The binder covers a patch of two-sided charge, with both acidic and basic side chains, spread over the helices and a short connecting loop of a helix-turn-helix transcriptional regulator from a Saprospiraceae bacterium. All structures here are computed, and each outcome comes from comparing modelled interfaces rather than from measurement.

Target sequence: MQDYNNLINQLKARKEELSLTQEQIADRMQTERVRVNELFSPKKTNMTVKTLLKLCKALNVTIQINPNSTKSSLT

Starting antibody Fv: VH: QVQLVQSGAEVKKPGSSVKVSCKASGGTFSNYTISWVRQAPGQGLEWMGGIFPGDGSTNYAQKFQGRVTITADESTSTAYMELSSLRSEDTAVYYCARPHEEYSVNQYDVWGKGTTVTVSS VL: QSVLTQPPSVSAAPGQKVTISCSGSSSNIGFYYVSWYQQLPGTAPKLLIYDDDDRPSGIPDRFSGSKSGTSATLGITGLQTGDEADYYCGTPQEGQRGAVVFGGGTKLTVL

In silico complex, binder last:
Amino acid sequence: MQDYNNLINQLKARKEELSLTQEQIADRMQTERVRVNELFSPKKTNMTVKTLLKLCKALNVTIQINPNSTKSSLT
Amino acid sequence: QVQLVQSGAEVKKPGSSVKVSCKASGGTFSNYTISWVRQAPGQGLEWMGGIFPGDGSTNYAQKFQGRVTITADESTSTAYMELSSLRSEDTAVYYCARPHEEYSVNQYDVWGKGTTVTVSS
Amino acid sequence: QSVLTQPPSVSAAPGQKVTISCSGSSSNIGFYYVSWYQQLPGTAPKLLIYDDDDRPSGIPDRFSGSKSGTSATLGITGLQTGDEADYYCGTPQEGQRGAVVFGGGTKLTVL
């Protein structure tokens, strides 16, 4: 749950940085404003990867996967 | 399980109006945009407008702005499209459609069977 | 006229493969997901492909979608006579939520 909340908070911060309203995000995502409001609601605890990617596109960001540090096995 | 049932065929004179109904069954009516698409004989598909019943907001194609009115009645789960000042080029099949709950509002998974409107003198 | 350009017709023999193109711009195909619709003679359109390359339940995998830049392609393999239909691509229109800009349509003939 913490990782989900951290992700959503970053998306909220990006929304504020762009000065976008929920209605403008809904237009970019081609969904209803009420659904955008739900995505940012504190009660929301998950979303599909597809929905997340659409939200990221609307906020002009991408998701990058960074490997954790691993111990080298080659010595 | 979601179905859209449209009213029957209409024959109209130029200058009159037509009101086509689209009754939804299955699913939650207020959660989905209902869109209207027409197709003149031998022609392609043309979006006219739509309504989100949850808040009553509407969008209309510029071509039809001022002639089309789209409404919804949540108590009967029915959307309506009214086209006024009819002309012969308004002769077409009129479809209602809506997205599946997980699709974008422009990706119409459920379609009515169409309502033929003929405008002739 | 449509801002999405499709060839007016294509044809191929049963069992063959055909592709149908849909050309647009960076403001439509380049930004939004593309959908494809099949319209059999005398029937309502049916959604074949959504989100560029996904199939609704019940659509066989011989139907496929793809996109490159500002162009989208519907592919149909193992053609059957029952595939004779009109095919339309569609995208949203910026600033008009729920709108679909349809391509002009492509008539597929299976010879």

Numbering runs sequentially along each chain. Binder residues are marked heavy-chain or light-chain, and unmarked residues belong to the target.

## Trial 1

What does heavy-chain T33N + light-chain G30Y do? The pair scores below the starting design. Heavy-chain Thr33 in CDR-H1 originally hydrogen-bonds to Glu32, while light-chain Gly30 in CDR-L1 has no stable contact. The edited binder cannot be placed with confidence, so contacts offer no explanation.

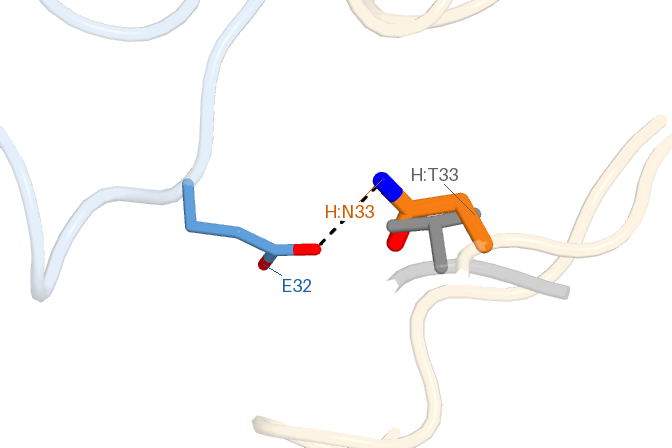
Heavy-chain T33N near Glu32, with the old side chain gray, the new one orange and the target's residues blue. Here and below, any dashes link polar atoms that lie close in one sampled model; the text follows the consensus of the predictions, so the two can differ.

## Trial 2

How does light-chain Y33D fare in CDR-L1? It comes out ahead in the prediction and enters the working design. Tyrosine rests against Lys54, whereas aspartate forms a salt bridge with it. Pairing with the lysine's charge appears to be worth more than ring contact.

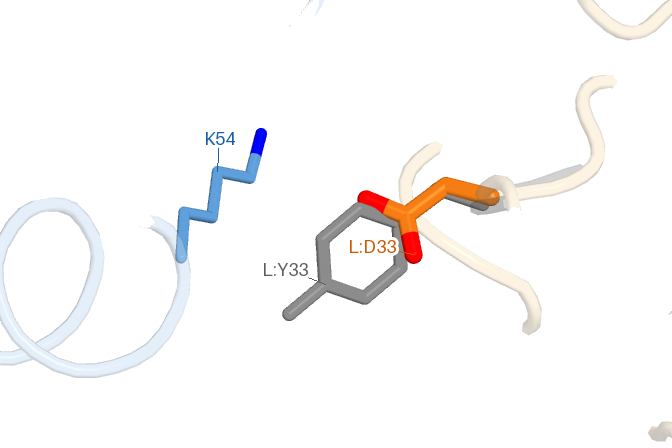
Light-chain Y33D beside Lys54.

## Trial 3

What follows from light-chain G98R in CDR-L3? It scores far above the working design and is kept. Arginine preserves glycine's backbone hydrogen bond to Gln30 and adds a salt bridge to Glu32. That charge pair probably outweighs the contacts lost elsewhere with Thr31 and Thr51.

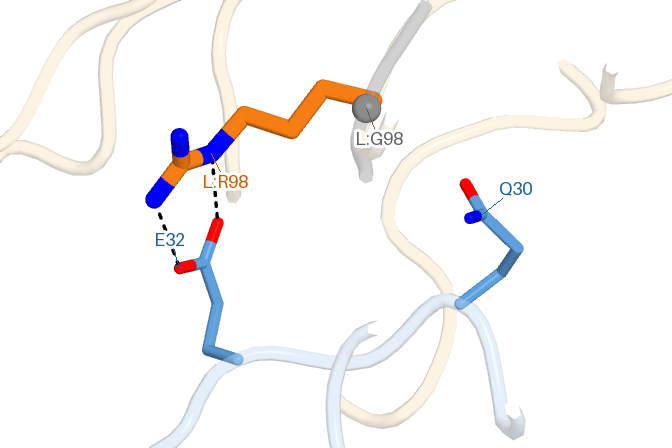
Light-chain G98R with Gln30 and Glu32.

## Trial 4

Where does heavy-chain Y103Q + light-chain D54G land? It scores about level and is not kept. In CDR-H3, glutamine retains the backbone bond to Thr31 but gives up tyrosine's packing on Arg35 and Leu39 and its hydrogen bond to Glu38. In CDR-L2, glycine loses the salt bridge to Lys50. Heavy-chain Glu101 pairs with that lysine instead, which may compensate.

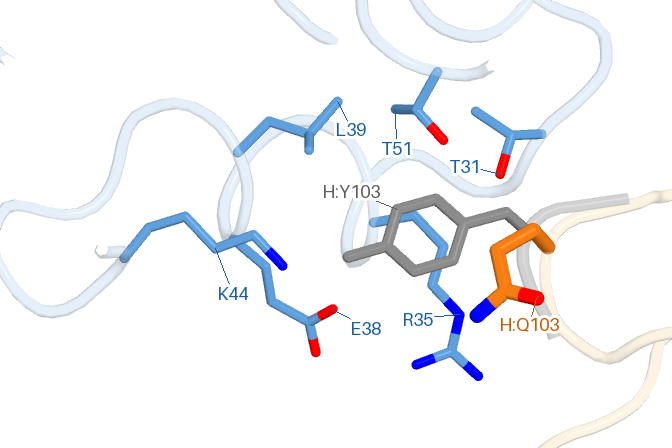
Heavy-chain Y103Q among Thr31, Arg35, Glu38, Leu39, Lys44 and Thr51.

## Trial 5

What does heavy-chain V105T do in CDR-H3? The prediction hardly moves, so valine stays. Both residues lie against Gln30, Thr31 and Glu32 and bond backbone to backbone with Gln30. Threonine, similar in shape, adds a hydrogen bond to the Gln30 backbone without evident benefit.

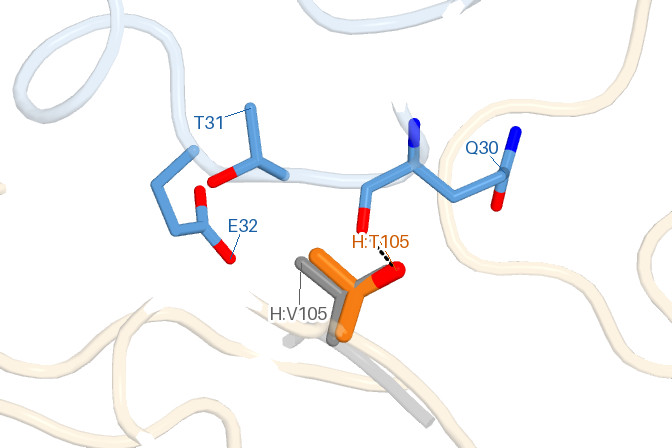
Heavy-chain V105T against Gln30, Thr31 and Glu32.

## Trial 6

How does heavy-chain F52L + light-chain F31S compare? It comes out far behind in the prediction. In CDR-H2, leucine still touches Glu32 but no longer reaches Val34. In CDR-L1, serine loses phenylalanine's packing on Arg28 and Lys57, along with the backbone bond to Lys57. Lost aromatic surface is a likely cause, though the two edits cannot be separated.

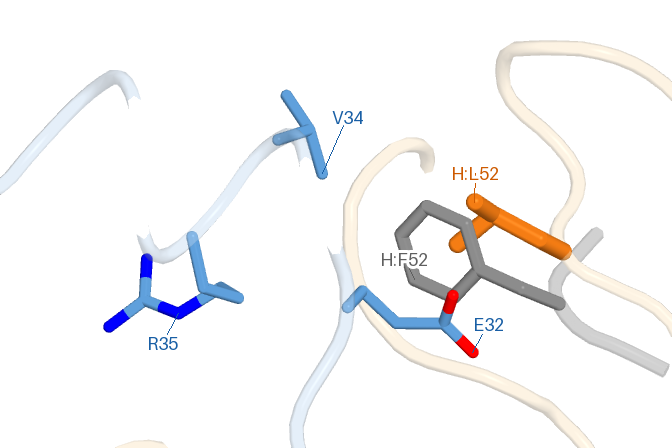
Heavy-chain F52L near Glu32, Val34 and Arg35.

## Trial 7

What happens with heavy-chain S57G in CDR-H2? It scores much the same, and serine stays. Serine only grazes Glu32 and glycine makes no lasting contact, so there seems little to lose.

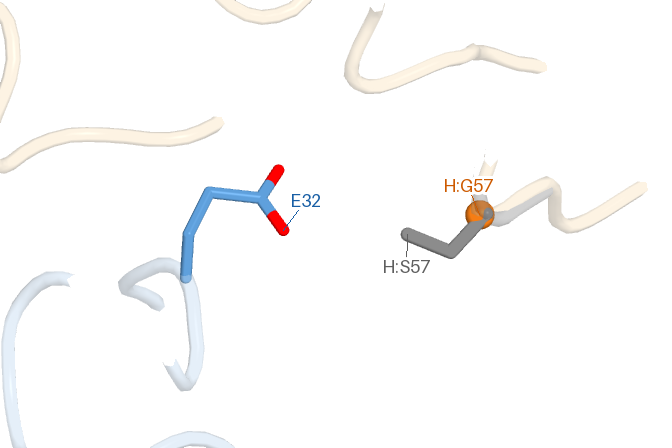
Heavy-chain S57G near Glu32.

## Trial 8

What is the effect of heavy-chain Y103E? It is expected neither to help nor to hurt, and tyrosine remains. Like glutamine, glutamate keeps the backbone bond to Thr31 while shedding the contacts with Arg35, Glu38 and Leu39. The ring seems dispensable in this design.

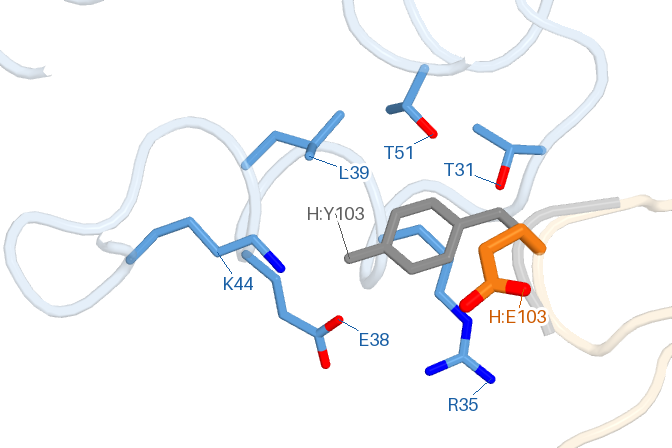
Heavy-chain Y103E among Thr31, Arg35, Glu38, Leu39, Lys44 and Thr51.

## Trial 9

How does heavy-chain Y103F + light-chain R98T turn out? This combination is expected to hurt. Phenylalanine loses the bond to Glu38 but packs more widely, adding Met29, Thr31 and Thr51. Threonine loses arginine's links to both Gln30 and Glu32. Since heavy-chain position 103 tolerates other residues, the missing arginine is the likelier cause, although neither edit is isolated.

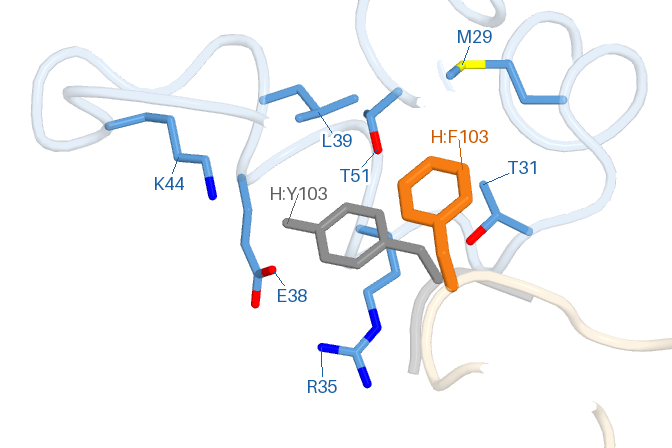
Heavy-chain Y103F with Met29, Thr31, Arg35, Glu38, Leu39, Lys44 and Thr51.

## Trial 10

What does light-chain Y32K do in CDR-L1? The result scores far below the working design. Tyrosine packs against Gln30, while lysine merely brushes Gln30 and Asp27, forming no salt bridge. A flexible chain probably cannot replace the support that a flat ring gives the target's loop.

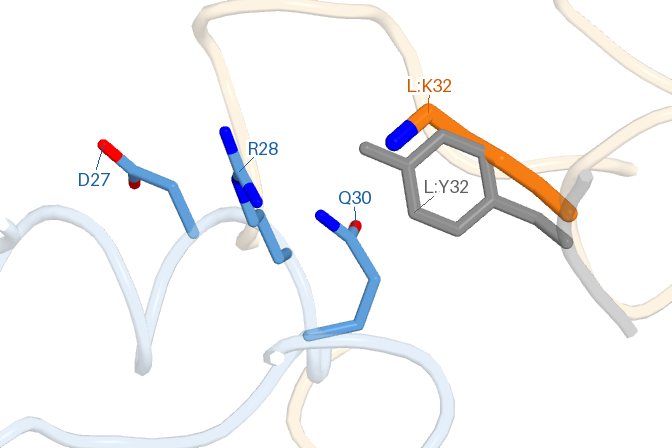
Light-chain Y32K near Asp27, Arg28 and Gln30.

## Trial 11

How does heavy-chain V105P fare? It falls behind in the prediction. Proline still touches Gln30 and Thr31, but loses Glu32 and the backbone bond to Gln30. Proline has no amide hydrogen to donate, which may account for the lost bond.

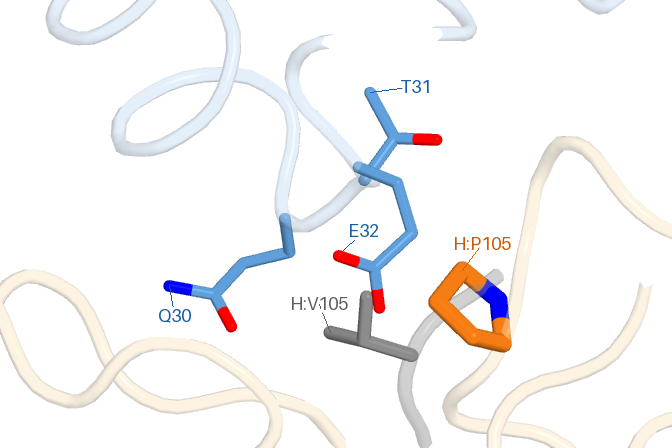
Heavy-chain V105P beside Gln30, Thr31 and Glu32.

## Trial 12

What about heavy-chain V105K? It scores below the working design. Lysine keeps the backbone bond to Gln30 and adds a hydrogen bond to the Thr31 backbone, yet stops packing on Glu32. Proline shares that loss, suggesting that the compact, branched shape of valine or threonine fits this loop better.

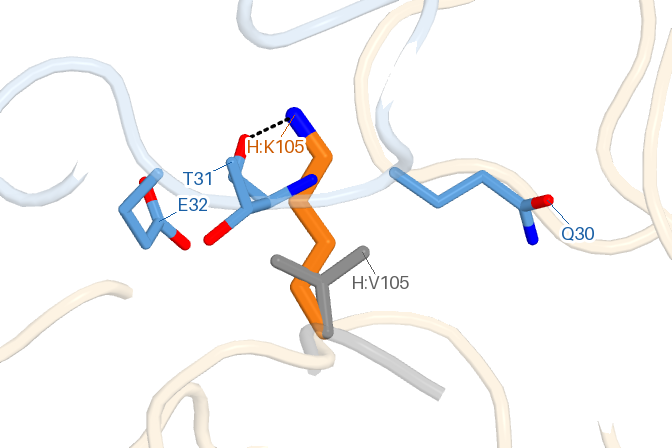
Heavy-chain V105K beside Gln30, Thr31 and Glu32.

## Trial 13

What comes of heavy-chain V105T + light-chain R97Y? The pair comes out ahead in the prediction, and both edits are carried forward. Threonine again adds its bond to the Gln30 backbone. In CDR-L3, tyrosine gives up arginine's salt bridges to Glu23 and Asp27, but lies across Glu23, Ala26 and Asp27 and hydrogen-bonds to the backbone of Thr31 and Arg33. Heavy-chain Tyr103 also gains contact with Glu32 and Val34, while several bonds to Arg35 disappear. Heavy-chain V105T alone is neutral, so the new tyrosine probably supplies the gain, possibly helped by threonine.

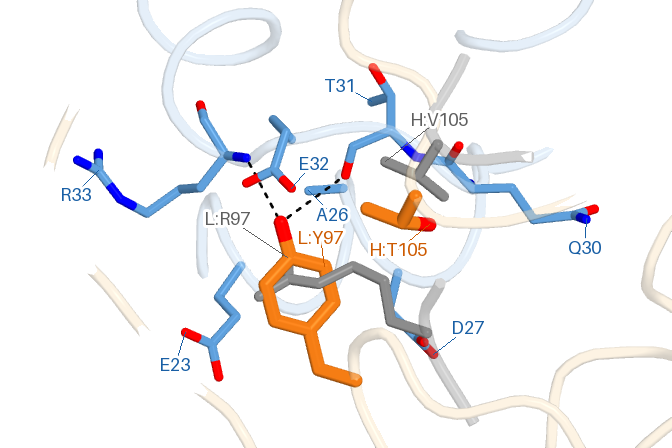
Light-chain R97Y and heavy-chain V105T with Glu23, Ala26, Asp27, Gln30, Thr31, Glu32 and Arg33.

## Trial 14

Where does light-chain Y97E land? It finishes far behind the working design in the prediction. The ring's packing and its hydrogen bonds to the target's backbone vanish, and glutamate sits close to Glu23. Repulsion between the two acids probably compounds the loss.

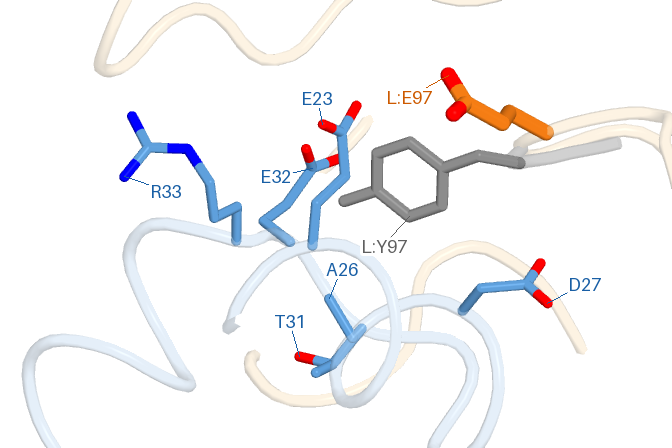
Light-chain Y97E near Glu23, Ala26, Asp27, Thr31, Glu32 and Arg33.

## Trial 15

What does light-chain R98G do? It is expected to hurt greatly. The salt bridge to Glu32 goes, glycine only skims Asp27, and heavy-chain Tyr103 loses its hold on Thr31 and Glu32. This mirrors trial 3 and supports the inference that the charge pair anchors the interface.

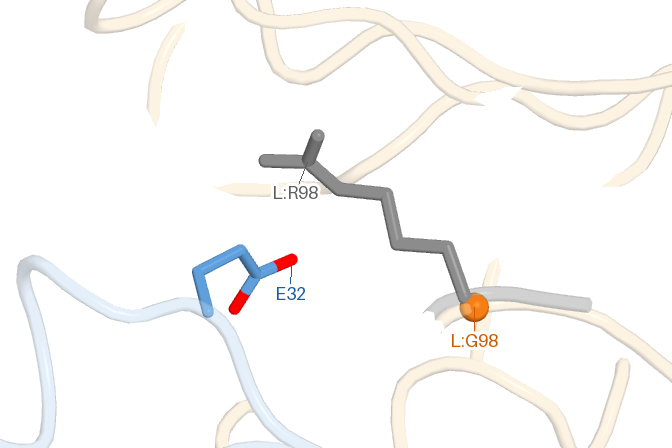
Light-chain R98G near Glu32.

## What the target wants

The best design is that of trial 13, combining heavy-chain V105T with light-chain Y33D + R97Y + G98R. It scores far above the start, with a confidently modelled interface.

Final sequence: VH: QVQLVQSGAEVKKPGSSVKVSCKASGGTFSNYTISWVRQAPGQGLEWMGGIFPGDGSTNYAQKFQGRVTITADESTSTAYMELSSLRSEDTAVYYCARPHEEYSTNQYDVWGKGTTVTVSS VL: QSVLTQPPSVSAAPGQKVTISCSGSSSNIGFYDVSWYQQLPGTAPKLLIYDDDDRPSGIPDRFSGSKSGTSATLGITGLQTGDEADYYCGTPQEGQYRAVVFGGGTKLTVL

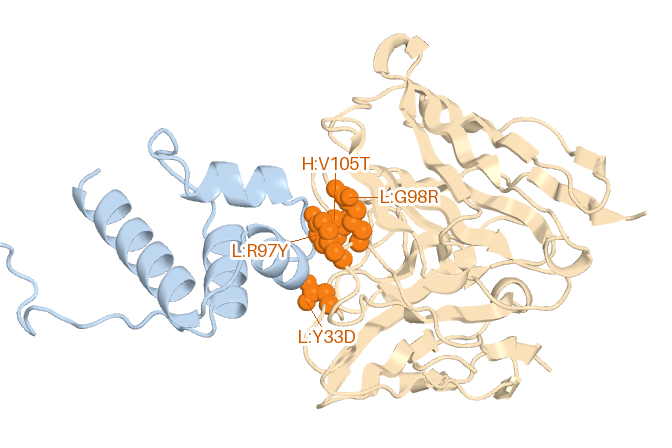
The final complex, with the target pale blue, the binder pale orange and side chains that differ from the start as orange spheres.

The predictions favor a close grip on the loop from Gln30 to Glu32, with arginine at light-chain 98 pairing with Glu32 and valine or threonine at heavy-chain 105 lying along the backbone. They favor aspartate at light-chain 33 facing Lys54, and tyrosines at light-chain 32 and 97 against Gln30 and the neighboring helix. The phenylalanines at heavy-chain 52 and light-chain 31 look worth keeping, as does heavy-chain Thr33, though each is tested only in a pair of edits. Heavy-chain 57 and 103 appear more tolerant.

The predictions argue against an acid at light-chain 97, lysine at light-chain 32, proline or lysine at heavy-chain 105, and any edit that leaves Glu32 without its arginine partner.